A surface rich in lysine and glutamate poses a chemical problem for a binder: its polar groups are comfortable in water, and burying them is costly unless they receive new partners. The site considered here, on an acylphosphatase from Acidobacteriota, mixed such residues with a few nonpolar ones across a helix, a loop and a strand. The binder was a nanobody. Every effect on binding described below came from a computed assessment of a modelled complex, and neither structures nor outcomes were measured.

Target sequence: MNIARRFFISGEVQGVGYRFFAQRAAARHQITGYVRNLPDGRVEVWAEGMPANIEGFKKDLATGPRLAIVEKIEEVAVEPTGQYTSFLIER

Starting nanobody: QLQLVESGGGLVQAGGSMRLSCAASGFSSDSEMGWHRQAPGKQRELVAKINDGETDYDDSVKGRFTISRDNTKNTVYLQMNSLKVEDTAVYYCAALKWEPENIERYWGQGTQVTVSS

The predicted pose of the binder on its target:
Amino acid sequence: MNIARRFFISGEVQGVGYRFFAQRAAARHQITGYVRNLPDGRVEVWAEGMPANIEGFKKDLATGPRLAIVEKIEEVAVEPTGQYTSFLIER
Amino acid sequence: QLQLVESGGGLVQAGGSMRLSCAASGFSSDSEMGWHRQAPGKQRELVAKINDGETDYDDSVKGRFTISRDNTKNTVYLQMNSLKVEDTAVYYCAALKWEPENIERYWGQGTQVTVSS
Repeated sequence: MNIARRFFISGEVQGVGYRFFAQRAAARHQITGYVRNLPDGRVEVWAEGMPANIEGFKKDLATGPRLAIVEKIEEVAVEPTGQYTSFLIER
Repeated sequence: QLQLVESGGGLVQAGGSMRLSCAASGFSSDSEMGWHRQAPGKQRELVAKINDGETDYDDSVKGRFTISRDNTKNTVYLQMNSLKVEDTAVYYCAALKWEPENIERYWGQGTQVTVSS
């Protein structure tokens, strides 16, 4: 059964290719949802998928692309919508 | 309570070797640990990491640097061989701490490595 999580990623994470990295990671872990930059400098990720896939995806988010420095990830449990067919980069 | 203490840095001639150590307190033995470096005027970059025996290296240091971990002392090491002037940087130990709804990366104070020609 799919679950949903909302992640808030802090650090040097904007302008470093993080959203592209997240999209590739989501494809590898069969995650749907979205990623976007927040005005406060964080990156927000909405992820829907199987629990084990979410765990693998979260580990990739903690690594990030080479130029990123991920300082913190906050995770919030949310209700899956079932509405995403892919993983989108939002602006 | 949580602490990362680097040691082993200093001045070394190009082509030489140096070993960095990082003692960790308050982290579990299964925490991802690693080394990052920051040269003057540059962003901090990953050098090497180790997680559950798996290692990963930046391409610029493959074959020259080796990360290893002594779980009995909760200490991670970076053996640096064939050092180049461009390896000059402050080297930071880093560790991830996993909490139920939070992942946080912790940093040491850094140790200077200077490679002279």

Numbering ran sequentially along each chain rather than by an antibody convention. In the starting model, the nanobody's CDR3 lay along the target strand, with the backbones of binder E101, I103 and R105 hydrogen bonded to those of target E75, I73 and E71, respectively. Each variant was compared with its parent, the best design up to that point.

The change R105Q, in CDR3, gave a far lower predicted affinity. In the parent, the arginine hydrogen bonded to the backbone of target A62 and V70 and rested against E71. The glutamine variant could not be placed reliably on the target, perhaps because a shorter, neutral side chain could not bridge helix and strand.

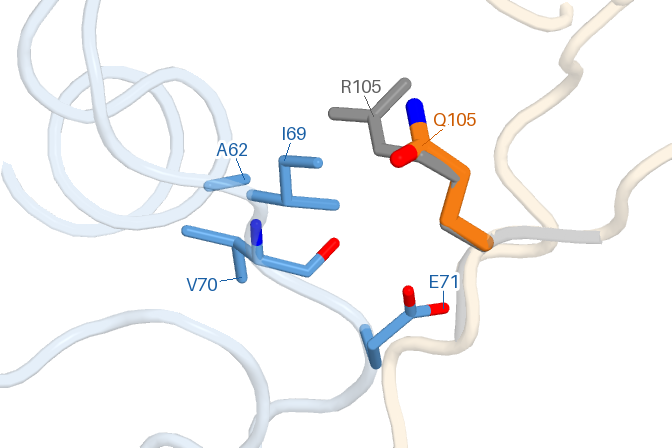
R105Q laid onto the parent's pose, with the old side chain in gray, the new one in orange and target A62, I69, V70 and E71 in blue. The close-ups each come from a single predicted structure, whose polar contacts are dashed; a bond that most other predictions lack is treated as absent in the text.

Earlier in CDR3, L96N had a strongly negative predicted effect. The leucine had only grazed target A62, yet asparagine left the binding mode uncertain. So slight a contact did not explain the loss, although leucine may have helped to support the loop.

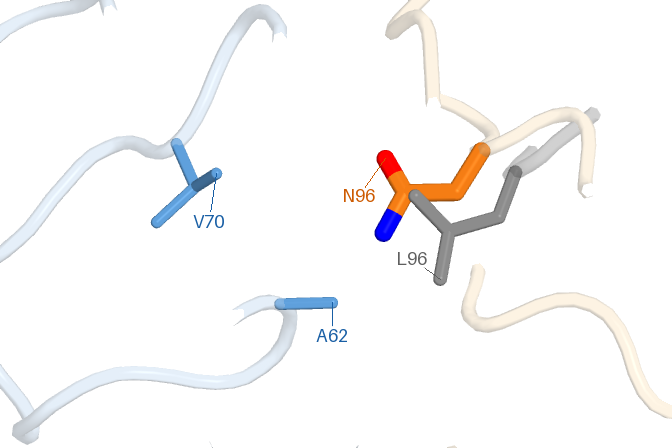
L96N beside target A62 and V70.

With I103Y, predicted affinity was much lower. The isoleucine side chain had sat among target K58, A62 and I73, where helix met strand. No dependable complex emerged with tyrosine, whose ring was plausibly too large for that space.

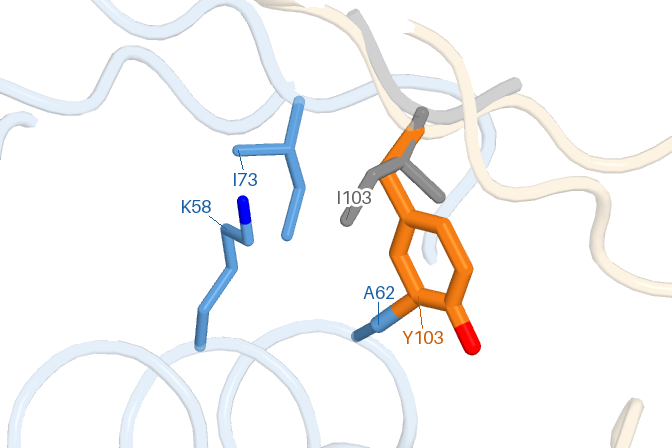
I103Y with target K58, A62 and I73.

R105V also lowered predicted affinity sharply. Valine generally suits strands, but its side chain had no donors to replace arginine's hydrogen bonds to target A62 and V70. The model found no convincing arrangement for this variant.

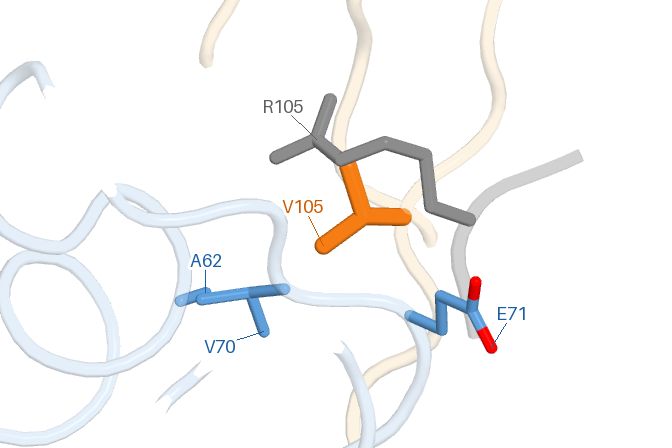
R105V near target A62, V70 and E71.

In CDR2, D58W left predicted affinity about the same. The aspartate's salt bridge with target R66 gave way to tryptophan packing against R66 and L67. Either one contact compensated for the other or neither contributed much, and the starting design remained the parent.

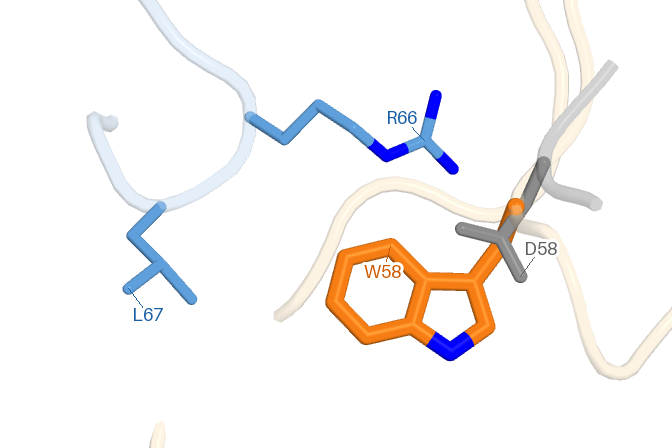
D58W alongside target R66 and L67.

The predicted effect of I103V was positive. Valine, one carbon smaller, kept both the backbone hydrogen bonding and the packing with target I73, but gave up K58 and A62. Meanwhile binder W98 gained contact with target A62, and binder N102 lost its packing against target K72. A smaller branched side chain may have let the loop settle more comfortably against the helix. This variant became the parent.

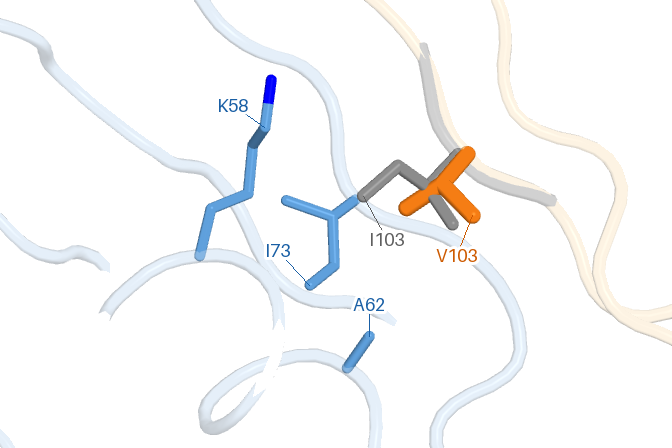
I103V among target K58, A62 and I73.

W98E, in CDR3, made predicted affinity far lower. The tryptophan had covered K58, K59 and A62 on the target helix, and without it no reliable pose was found. Glutamate might seem a natural partner for lysines, but their long hydrocarbon stems also offer a surface for a ring, and that packing probably mattered more than charge.

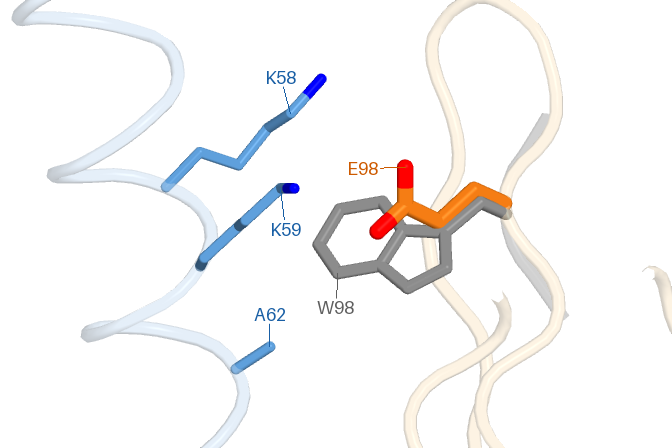
W98E at target K58, K59 and A62.

For R105H, the predicted effect was strongly negative, and the complex was poorly defined. Histidine can donate hydrogen bonds, but its compact, mostly neutral ring probably could not reach the backbone of both target A62 and V70 as arginine had.

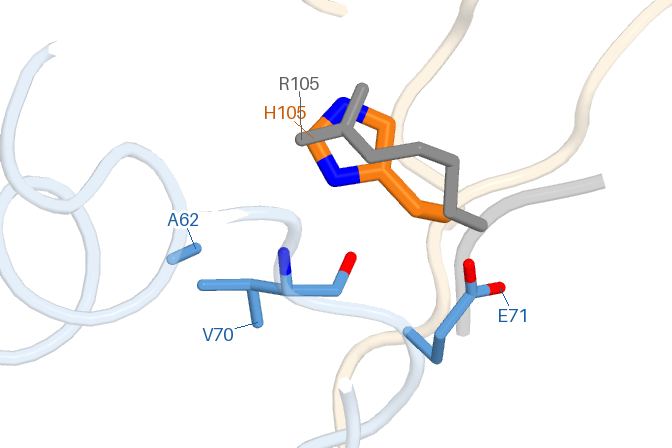
R105H with target A62, V70 and E71.

Predicted affinity was likewise much lower with R105Y. Tyrosine offered length, but a hydroxyl on a rigid ring was apparently no substitute for the guanidinium group between target A62 and V70. No trustworthy placement was obtained.

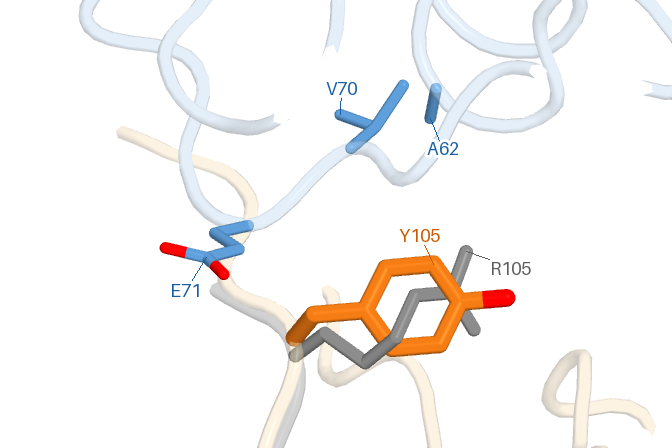
R105Y beside target A62, V70 and E71.

R105K had a large negative predicted effect. Lysine preserved the positive charge and much of the reach, yet the binding mode was still unresolved. This suggested that the hydrogen bonds to target A62 and V70 depended on arginine's flat, branched array of donors, and that a cation near E71 was not enough.

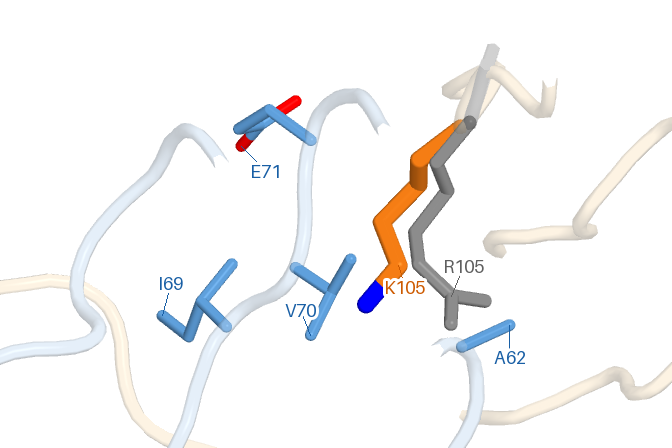
R105K near target A62, I69, V70 and E71.

Reversing the charge with R105E gave a far lower predicted affinity and no credible pose. In the parent's arrangement, glutamate would have faced backbone carbonyls to which it could not donate, with the like charge of target E71 nearby.

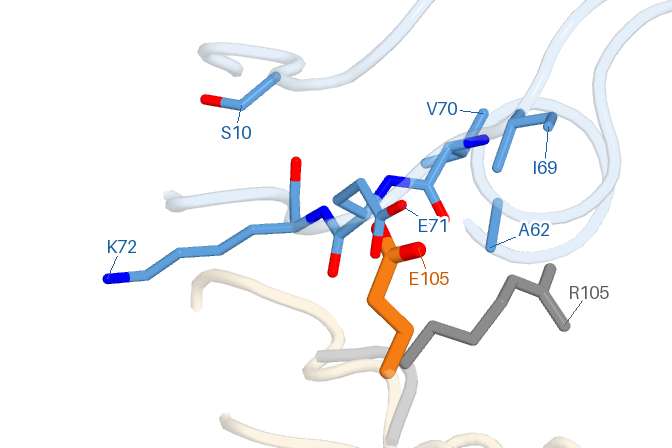
R105E overlaid on the parent's pose, with target S10, A62, I69, V70, E71 and K72.

With N102Y, in CDR3, predicted affinity was higher. The asparagine had only brushed target K72, I73 and E74, whereas tyrosine lay against K72 and E74. Alternate side chains project from the same face of a strand, so their stems likely formed a platform for the ring. The change was carried forward, giving a parent with both V103 and Y102.

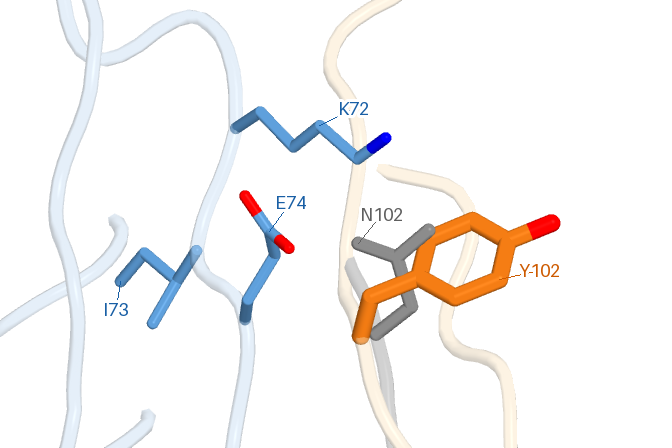
N102Y along target K72, I73 and E74.

When R105K was made in this new parent, predicted affinity was again much lower. The nanobody could not be positioned with confidence, so the added packing from Y102 evidently did not make arginine's bonds to target A62 and V70 dispensable.

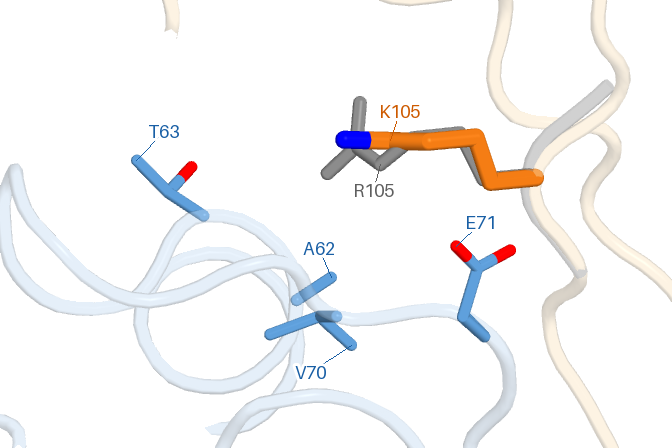
R105K with target A62, T63, V70 and E71.

The predicted effect of V103K was strongly negative. Valine had nestled against target I73, and lysine yielded no reliable complex. It would probably have pushed a long, charged side chain into a confined, largely nonpolar space near target K58.

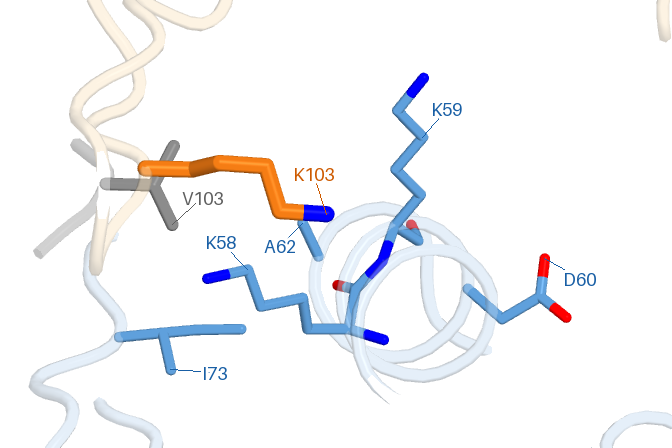
V103K superimposed on the parent's pose, with target K58, K59, D60, A62 and I73.

W98V lowered predicted affinity greatly and left the pose uncertain. Valine was nonpolar but presumably too small to span target K58, K59 and A62 as the indole had. Together with W98E, this pointed to a need for a broad packing surface.

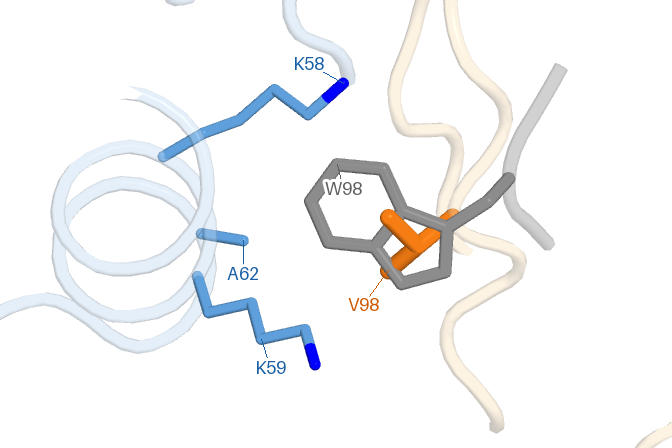
W98V beside target K58, K59 and A62.

For L96Y, predicted affinity was far lower. In this parent, leucine rested against target A62. Tyrosine kept that contact and added a hydrogen bond to the A62 backbone, but binder R105 lost its hydrogen bonds to both A62 and V70. The new bond thus appeared to displace more valuable ones, which showed why a change has to be judged together with its neighbours.

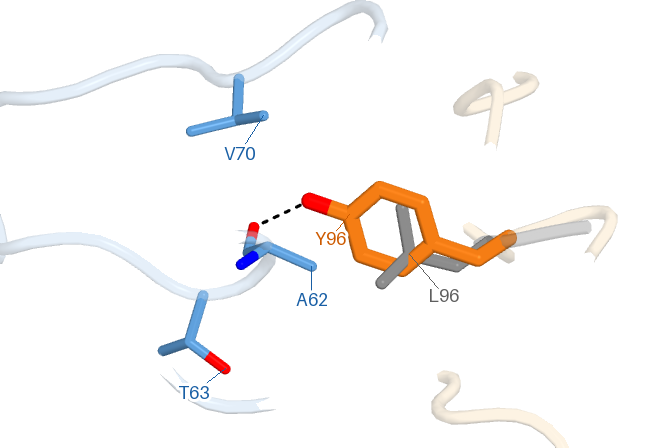
L96Y near target A62, T63 and V70.

In CDR2, D58G had a positive predicted effect and was kept. The aspartate, once in a salt bridge with target R66, made only marginal contact with it in this parent, and glycine had no consistent contact with the target. These contacts did not account for the gain, though extra backbone freedom was one possibility.

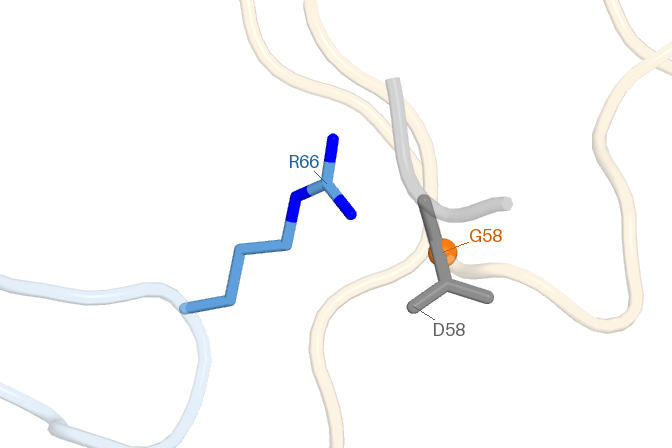
D58G with target R66.

The best design overall combined I103V, N102Y and D58G. Its predicted affinity was far higher than that of the start, and its interface was modelled with confidence.

Final nanobody: QLQLVESGGGLVQAGGSMRLSCAASGFSSDSEMGWHRQAPGKQRELVAKINDGETDYGDSVKGRFTISRDNTKNTVYLQMNSLKVEDTAVYYCAALKWEPEYVERYWGQGTQVTVSS

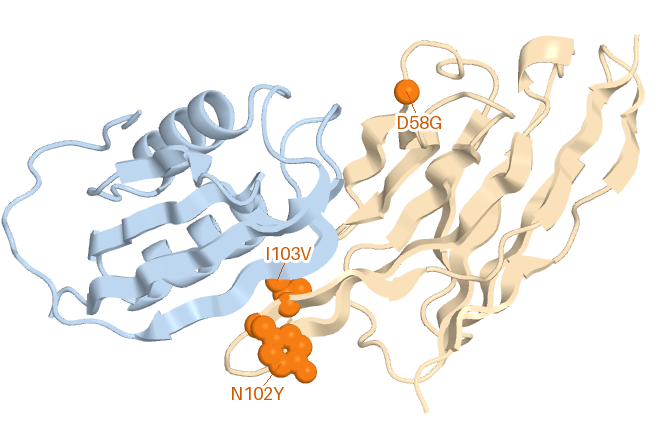
The whole final complex, with the target in pale blue, the binder in pale orange and the side chains that differ from the start as orange spheres.

Taken together, the predictions favored a CDR3 that paired its backbone with target E71, I73 and E75 while its side chains reached across to the helix. Binder position 105 needed arginine, bonded to the backbone of target A62 and V70, and no replacement tried came close, even lysine. Position 98 favored tryptophan over the stems of target K58 and K59, position 103 a small, branched, nonpolar residue against I73, and position 102 tyrosine across K72 and E74. Leucine was preferred at 96, and glycine at the peripheral position 58.

Around that core, the final model placed binder W107 on target I69 and E71, binder E32 and K49 at target T63, and binder L46 against target R66. Salt bridges joined binder D52 to target K59, and binder D56 and D59 to target R66. None of these positions was varied, so their importance remained untested. The predictions argued against bulk or charge at 103, a small or acidic residue at 98, and any neighbouring side chain that competed with R105 for the target's backbone.